The starting design is a nanobody modelled against an ABM domain-containing protein from Pseudomonas; the sequence used may be one domain of that protein. Every structure and binding outcome here is a computed estimate drawn from predicted interfaces, and none has been measured.

Target sequence: MSEQVSTLVFIKANDGPRVCTELENRLQQLVSQSLGEPGCLAYSLQRSLTDHHLWLLQGTWQSTDALNAYLCQPPLQMLGGLLSERLVVEMDLHTFSGAVAQVEAVTSSPYAQAFA
Starting nanobody sequence: EVQLQESGGGLVQAGGSLRLSCAASGRTSRILSMGWFRQAPGKEREFVAEISGNGDNTYYADSVKGRFTISRDNAKNTVYLQMNSLKPEDTAVYYCAAFVADGTLRYYWGQGTQVTVSS

A model of the two together, with the target as the first chain:
């Protein structure tokens, strides 16, 4: 049974007057392209509430094979560009496997139906 | 900890060819891609070409498409840049680069090899 996997990329933006605008544009494009990759179930961009230089890319993939294929695709080259163009100072990639907890729909939960 | 060793640079006349090589050593299992950047005097370092770690995808700057070909020898952890139809504008120091996932996503760089194209 293939298990879903998740990626988290923590991105620390560089300093500079135009870096945040350009970085956000590049990251939005990366999200859009990543969502089009085979086996991508979800992909999002978030920004830290307390450190305005810290961004998070979060992806969910249908299997380890799907993630490994994605790592060879154009969105990863876009990530490399962020470093080589000095828009970011560092990026940390973490990968996870495991079940994703879900909020059960009312019709699918025996206890949710009992509360009405 | 990835070390990159370039070779193959030199002087060539316009219209000529050169082949650059870059051998990777160290923790090469974490290399996601390898490629080439170049820097001409007084200019920013610019992307030239890149090949994915599995060899399936190649990427080129518009200025070199159709003239340069990147390839990979997986048995030797070596990438090559075949540069044909060279122009004086291609004169630069060429740097091998490896994009590595080693807890951090980072580039490792070679020391550079000079390519000079005379008219």
């Amino acid at each position: 049974m293939s298990e879903q996997v998740s990626t988290l990329v923590f991105i620390k933006a560089n300093d500079g007057p135009r870096v945040c605008t350009e970085l956000e544009n590049r990251l939005q494009q990366l999200v859009s392209q990543s969502l089009g990759e085979p086996g991508c179930l979800a992909y999002s961009l978030q920004r830290s509430l307390t450190d305005h230089h810290l961004w998070l890319l979060q992806g969910t993939w249908q299997s380890t094979d799907a993630l490994n294929a994605y790592l060879c695709q154009p969105p990863l080259q876009m990530l490399g560009g962020l470093l080589s163009e000095r828009l970011v100072v560092e990026m940390d990639l973490h990968t996870f496997s495991g079940a994703v907890a879900q909020v059960e729909a009312v019709t699918s939960s025996p206890y949710a139906q009992a509360f009405a | 900890e990835v070390q990159l060793q370039e070779s193959g640079g030199g002087l060539v006349q316009a219209g000529g060819s050169l082949r650059l090589s870059c051998a990777a050593s160290g923790r090469t299992s974490r290399i996601l891609s390898m490629g080439w950047f170049r820097q001409a005097p007084g200019k920013e370092r610019e992307f030239v070409a890149e090949i994915s770690g599995n060899g399936d995808n190649t990427y080129y700057a518009d200025s070199v498409k159709g003239r340069f070909t990147i390839s990979r020898d997986n048995a030797k952890n070596t990438v090559y840049l075949q540069m044909n139809s060279l122009k004086p504008e291609d004169t630069a120091v060429y740097y091998c680069a490896a994009f590595v996932a080693d807890g951090t996503l980072r580039y490792y760089w070679g020391q550079g090899t000079q390519v000079t194209v005379s008219s």

Residues are numbered sequentially along each chain. The nanobody sits over a largely greasy patch formed by target helix residues Leu71 to Ser84 and strand residues Val9 and Met91 to Leu93. In CDR3, binder Phe99 reaches target Leu76, Leu79, Gly80, Leu83 and Met91, while Tyr107 covers Gly80 and Leu83. The backbones of binder Gly103 and Leu105 hydrogen-bond with those of target Leu93 and Met91. In CDR1, Leu32 touches Leu76. In CDR2, Ser52 and Asn54 lie against Cys72, the Asn57 side chain hydrogen-bonds to the Cys72 backbone, and Tyr59 meets Pro74 and Gln77. Framework Phe37 touches Ser84. Each mutant below is built from the current lead and takes its place only if predicted to bind better.

The first mutant combines N54G in CDR2 with F99R in CDR3. It is predicted to bind far worse, so the starting design remains the current lead. Asn54 gives up its contact with target Cys72, and Phe99 its broad contact with the leucines and Met91; the model places neither new residue reliably. A likely reason is that arginine brings charge to a pocket that suits an aromatic ring, although the two replacements are not separated.

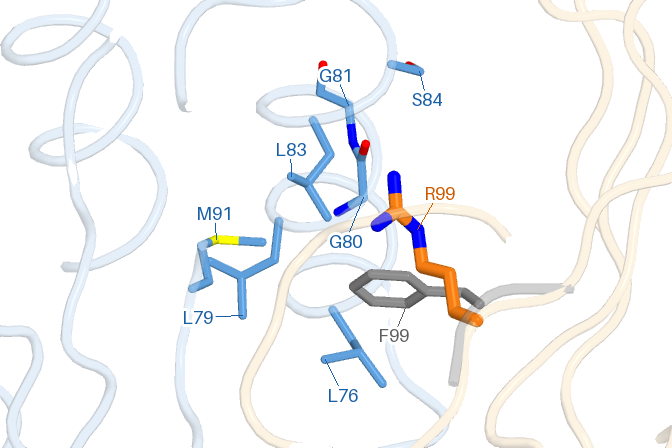
F99R in close-up, with the old phenylalanine in gray, the new arginine in orange and target residues including Leu76, Leu79, Leu83 and Met91 in blue. The close-ups each come from a single predicted structure, whose polar contacts are dashed; the discussion ignores those that don't recur across predictions.

The next mutant carries L32G in CDR1 and L105H in CDR3. Predicted binding is far weaker, and the lead is unchanged. Leu32 touches target Leu76, while Leu105 lies against Met91 and Leu93 and pairs with Met91 through its backbone. Neither replacement has a dependable modelled position. Both remove greasy surface from a greasy site, which probably contributes to the loss.

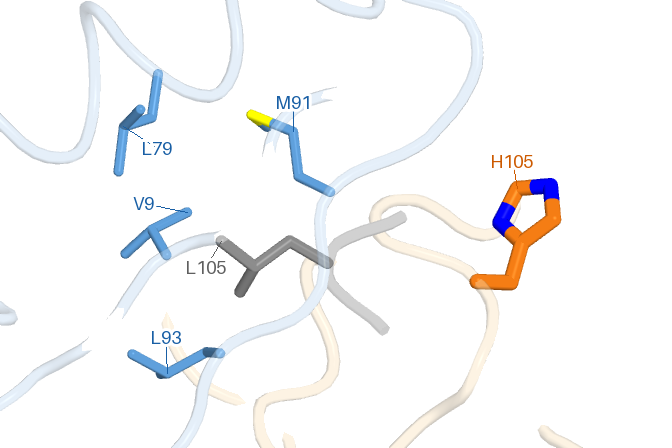
L105H in close-up, beside target residues Val9, Leu79, Met91 and Leu93.

N57E in CDR2 and T104I in CDR3 come next. The modelled interface deteriorates greatly, and neither replacement is kept. The Asn57 side chain hydrogen-bonds to the backbone of target Cys72, whereas Thr104 has only marginal contact with Met91 and Asp92. The new contacts cannot be read with confidence. Glutamate is longer than asparagine and charged, so it may fit poorly at position 57, but the share owed to Ile104 is unknown.

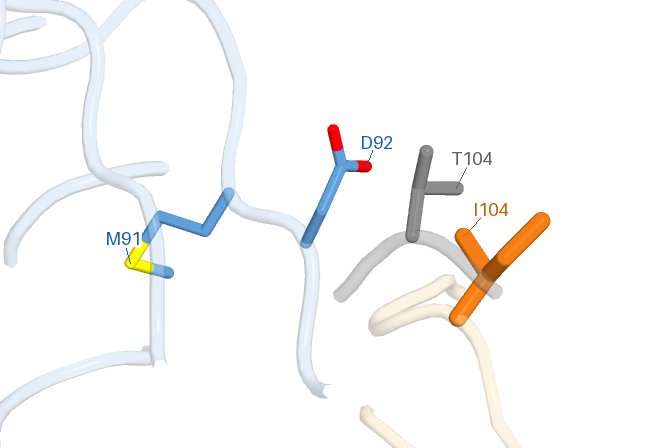
T104I in close-up, near target residues Met91 and Asp92.

Another mutant changes CDR1 alone, with R30S and S33E. It is predicted to bind far worse than the current lead, which stands. Neither Arg30 nor Ser33 has a steady contact with the target beforehand, and the mutant's own placement is uncertain. Position 33 lies near target Leu76 and Gln77, so a charged glutamate may be unwelcome beside the leucine; the effect of losing Arg30 cannot be told apart.

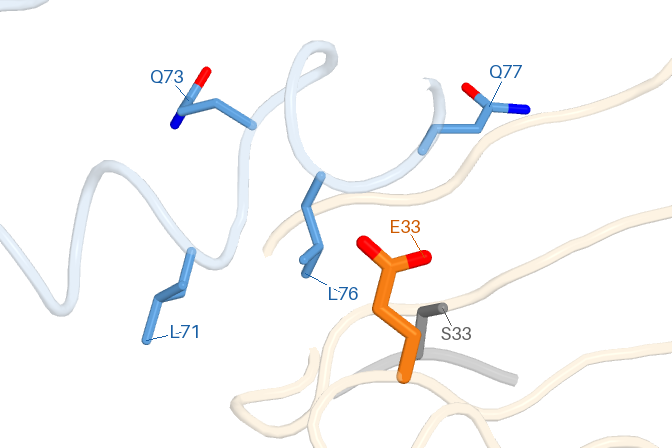
S33E in close-up, with target residues Leu71, Gln73, Leu76 and Gln77 nearby.

G103N and L105Q together alter two neighbouring parts of CDR3. Predicted binding falls heavily, and the lead does not change. Gly103 and Leu105 both hydrogen-bond through their backbones, to target Leu93 and Met91 respectively, and Leu105 adds greasy contact with both residues. None of this can be confirmed in the mutant. Polar glutamine probably suits the Met91 and Leu93 surface less well than leucine, while Asn103 adds bulk where glycine has no side chain.

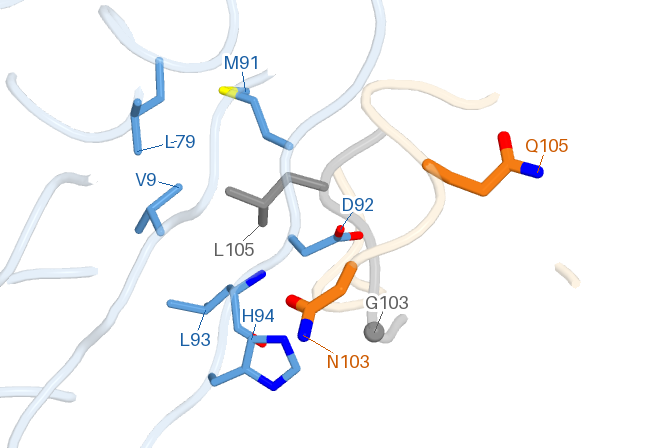
G103N and L105Q in close-up, along target residues Met91, Asp92 and Leu93.

T104V is paired with L105Y in the following mutant. This one is predicted to bind worse, a plain loss rather than a very large one, and it is set aside. Thr104 offers little contact to lose, but Leu105 contributes both backbone pairing and side-chain contact at Met91. The model gives no trustworthy replacement for either. Tyrosine is much larger than leucine and may crowd this spot, though Val104 could also play a part.

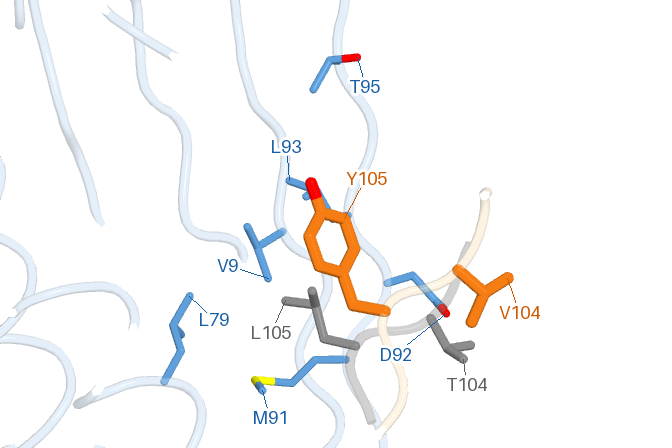
T104V and L105Y in close-up, with target residues Val9, Leu79, Met91 and Leu93 among those drawn.

In CDR2, N54S and N57S shorten two asparagines at once. The modelled interface is far worse, leaving the current lead in place. Asn54 lies against target Cys72, and Asn57 hydrogen-bonds to that residue's backbone. Serine is polar but shorter, so it may not reach as asparagine does; with both positions changed and no dependable pose, the loss cannot be assigned to either.

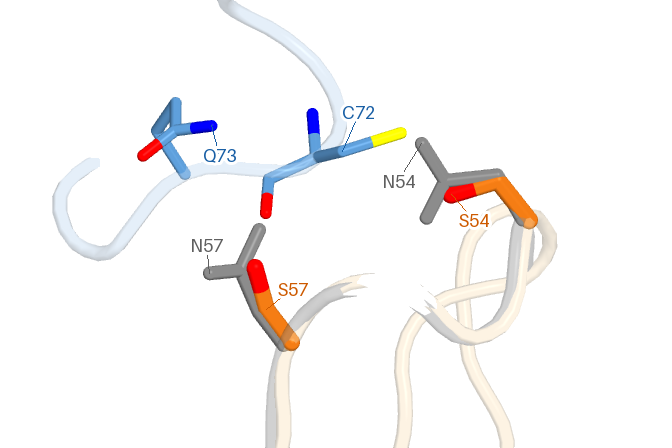
N54S and N57S in close-up, facing target residues Cys72 and Gln73.

E50S and S52D also fall in CDR2. Together they are predicted to bind far worse, and neither is carried forward. Glu50 has only a slight contact with target Gln77, while Ser52 sits against Cys72. The mutant's contacts are unresolved. One possible reason is that aspartate places a larger, charged group where a small serine fits against Cys72, but the removal of Glu50 may matter as well.

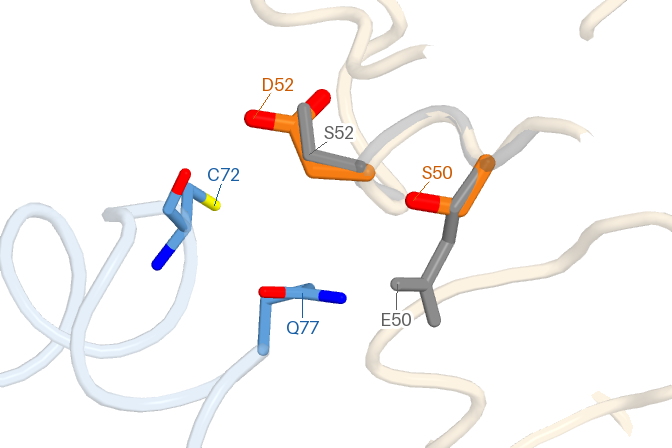
E50S and S52D in close-up, near target residues Cys72 and Gln77.

L105W and Y107F put two aromatic residues into CDR3. Predicted binding is much weaker, so the lead holds. Leu105 serves Met91 and Leu93 on the target, and Tyr107 covers Gly80 and Leu83. Tryptophan is greasy, as leucine is, but far bulkier, which may be too much for position 105. Phe107 keeps the ring and loses only the hydroxyl; its separate effect is not shown, and neither residue is confidently placed.

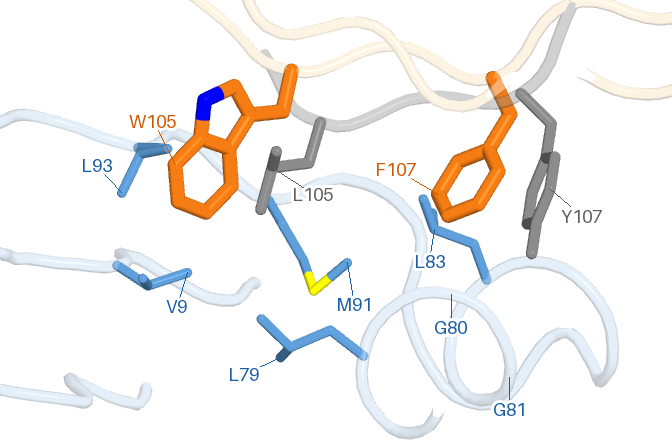
L105W and Y107F in close-up, with target residues Leu79, Gly80, Leu83, Met91 and Leu93 among those shown.

Y107F appears again, this time with Y59D in CDR2. The mutant is predicted to bind far worse than the current lead and is not adopted. Tyr59 touches target Pro74 and Gln77, and Tyr107 touches Gly80 and Leu83. Aspartate replaces a broad aromatic ring with a small charged group, a probable source of loss. Whether Phe107 adds to it remains open, since the modelled pose is unreliable.

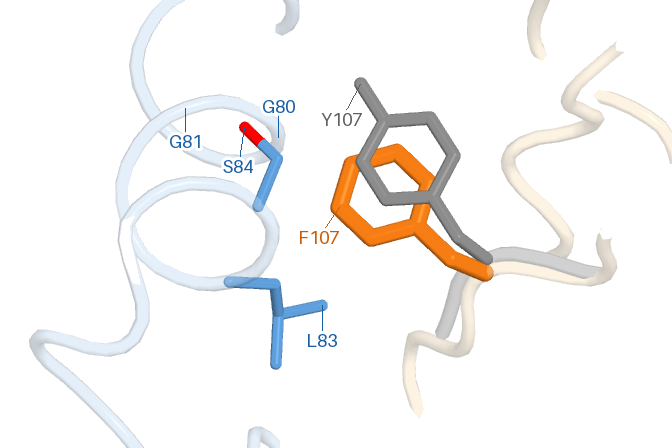
Y107F in close-up, over target residues Gly80, Gly81, Leu83 and Ser84.

S33L in CDR1 is joined by D56R in CDR2. The mutant is predicted to bind far better and becomes the current lead. Leu33 now touches target Leu76 and Gln77, where Ser33 had no steady contact, and Glu50 gains a hydrogen bond to Gln77. Phe99 loses its contact with Leu79. Position 56 has no steady contact before or after. The added greasy contact at Leu76 plausibly helps, but the pair is not tested apart.

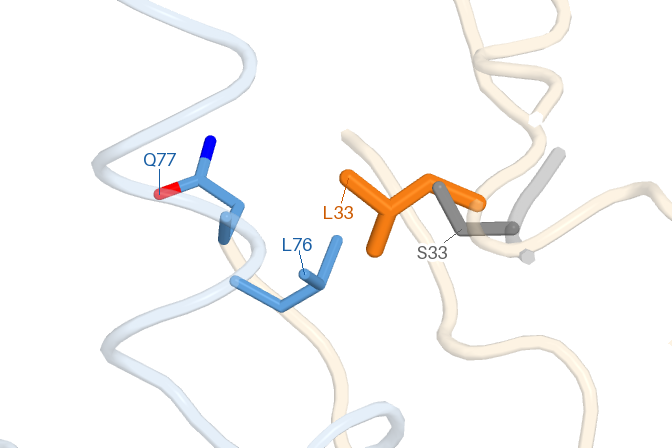
S33L in close-up, beside target residues Leu76 and Gln77.

From this new lead, one mutant takes Y59L and L105K. Predicted binding drops sharply, and Leu33 and Arg56 stay in the lead without these additions. Tyr59 loses its assured contact with target Pro74 and Gln77, as does Leu105 with Met91 and Leu93. Lysine's positive charge is a likely poor match for that greasy surface. Leu59 keeps some greasy character but not the aromatic ring, and its own effect is hidden.

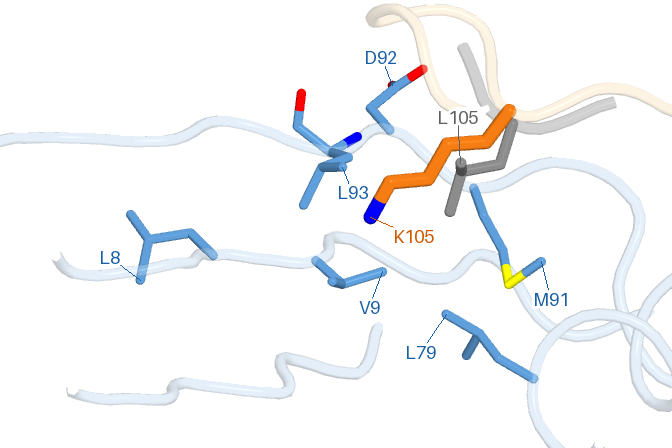
L105K in close-up, among target residues Val9, Leu79, Met91 and Leu93.

N54D and L105M make up another mutant. It is predicted to bind better than the current lead and replaces it, with Leu33 and Arg56 retained. The listed contacts at both positions are the same as before: Asp54 still lies against target Cys72, and Met105 still pairs with Met91 through its backbone while touching Met91 and Leu93. The contacts therefore show tolerance of both replacements but do not explain the gain or say which one provides it.

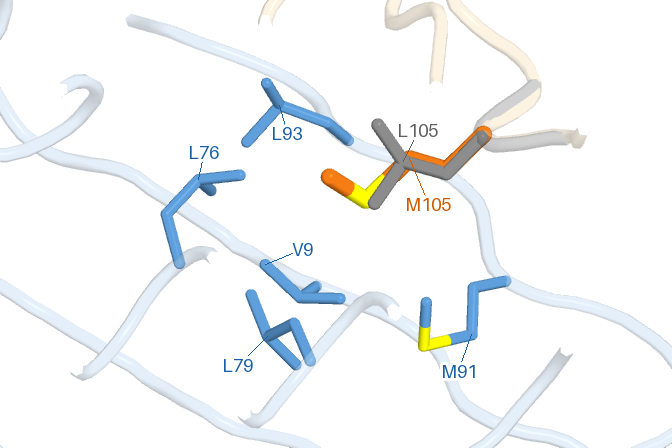
L105M in close-up, with target residues Val9, Leu76, Leu79, Met91 and Leu93.

N57L and G103S are tried on this lead. The modelled interface deteriorates severely, and the lead is kept. Asn57 hydrogen-bonds through its side chain to the backbone of target Cys72, while Gly103 pairs with Leu93, backbone to backbone. Leucine cannot make a side-chain hydrogen bond, a reasonable explanation for part of the loss. Ser103 may contribute too, but the pose is too uncertain to show how.

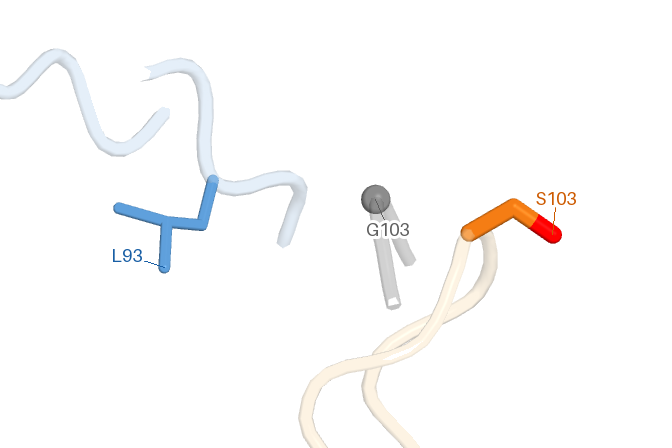
G103S in close-up, next to target residue Leu93.

L33R and M105V then revise two positions already changed in the lead. Together they are predicted to bind far worse, so Leu33 and Met105 remain. Leu33 touches target Leu76 and Gln77; Met105 touches Met91 and Leu93. Arginine brings charge to the spot beside Leu76, a probable disadvantage. Valine is still greasy but shorter than methionine, and its individual effect cannot be isolated.

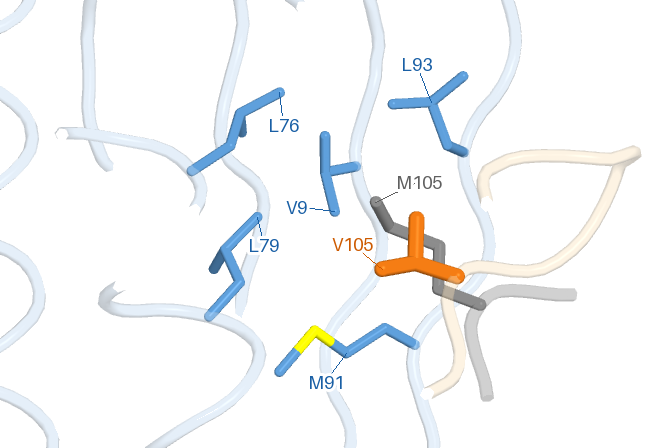
M105V in close-up, with target residues Val9, Leu76, Leu79, Met91 and Leu93.

L33S restores the starting serine at position 33 and is combined with N57S. Predicted binding is far weaker, and the lead is unaltered. The change puts at risk Leu33's contact with target Leu76 and Gln77 as well as Asn57's hydrogen bond to the Cys72 backbone. Serine offers little greasy surface at position 33, which fits the loss, although Ser57 is changed alongside it.

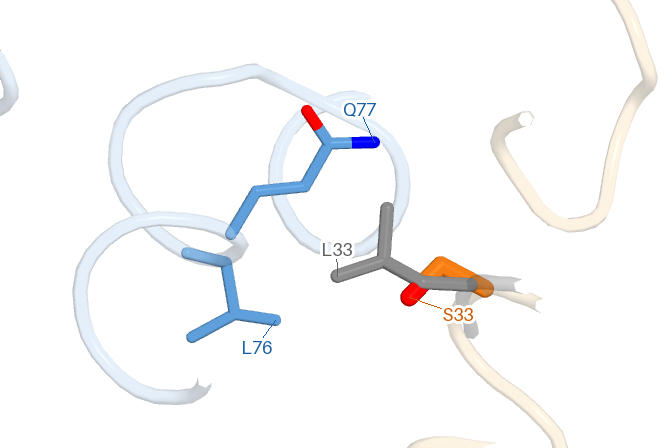
L33S in close-up, facing target residues Leu76 and Gln77.

T104H and R106N modify CDR3 on either side of Met105. This mutant is predicted to bind far worse and is dropped. Yet the recorded contacts do not move: residue 104 hydrogen-bonds to target Asp92 as threonine or histidine, and residue 106 has only a slight contact with Leu83 as arginine or asparagine. The contacts offer no explanation for so large a loss.

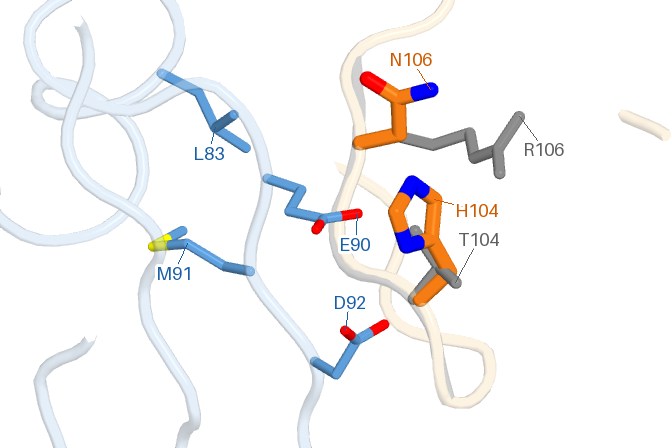
T104H and R106N in close-up, with target residues Leu83, Glu90, Met91 and Asp92.

M105I and R106I place two isoleucines side by side in CDR3. Predicted binding is again much weaker, and the lead stays as it was. Met105 has the backbone pairing and greasy contacts at target Met91 and Leu93, whereas Arg106 only grazes Leu83. Isoleucine is greasy but branched and less flexible than methionine, so it may fit less easily; the loss of Arg106's charge is an equally open possibility.

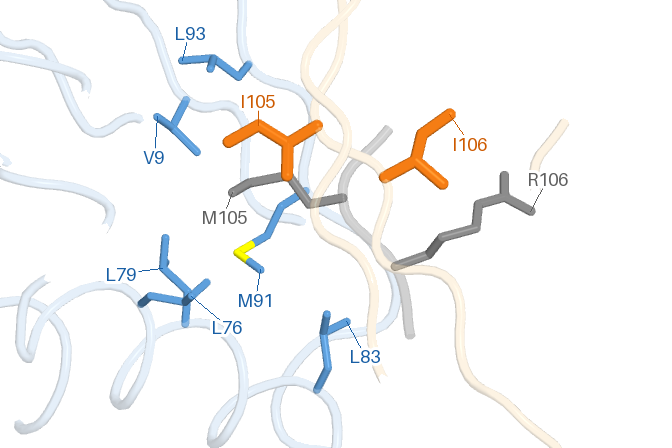
M105I and R106I in close-up, near target residues Leu76, Leu79, Leu83, Met91 and Leu93.

The best design overall is therefore the one carrying S33L, N54D, D56R and L105M, predicted to bind far better than the starting nanobody.

Final nanobody sequence: EVQLQESGGGLVQAGGSLRLSCAASGRTSRILLMGWFRQAPGKEREFVAEISGDGRNTYYADSVKGRFTISRDNAKNTVYLQMNSLKPEDTAVYYCAAFVADGTMRYYWGQGTQVTVSS

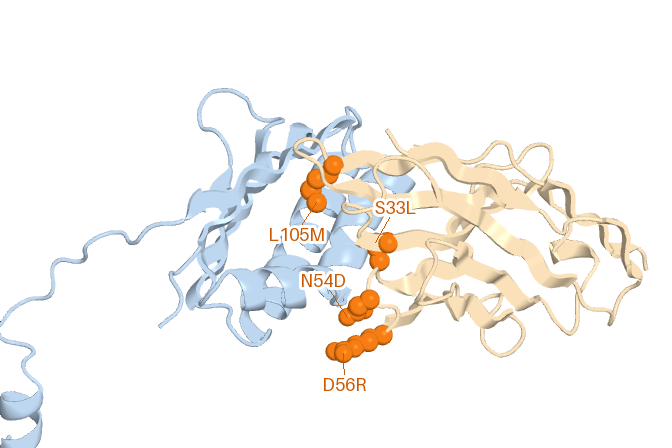
The whole final complex, with the target in pale blue, the nanobody in pale orange and the four changed side chains as orange spheres.

The predictions favor a binder that covers this target's greasy helix and strand surface while keeping a few polar contacts at its edge. Phe99 and Tyr107 supply aromatic contact around Leu83 and Gly80, and Tyr59 does so at Pro74 and Gln77. Charge at 99 or 59 is best avoided, while the cost of Y107F alone is unresolved. Position 33 favors leucine: serine, glutamate and arginine all appear in weaker designs, though always with another difference. Leu32 adds contact with Leu76, and glycine there looks unpromising.

Position 105 favors an unbranched, flexible, greasy side chain, with methionine in the best design and leucine also workable. Polar, charged, aromatic and shorter or differently branched substitutes all accompany losses. Gly103 is best left alone, as both larger replacements come with weaker predictions. Asn57 also looks worth keeping for its hydrogen bond to the Cys72 backbone, since glutamate, serine and leucine all fare poorly in combination.

Small Ser52 and either asparagine or aspartate at 54 are compatible with Cys72, and Glu50 can hydrogen-bond to Gln77. Thr104 and Arg106 are safer kept, although the contacts do not show why. Arg56 belongs to the best design without touching the target steadily, so its value remains uncertain. Because the replacements are made in pairs, these are preferences to test singly, not settled rules.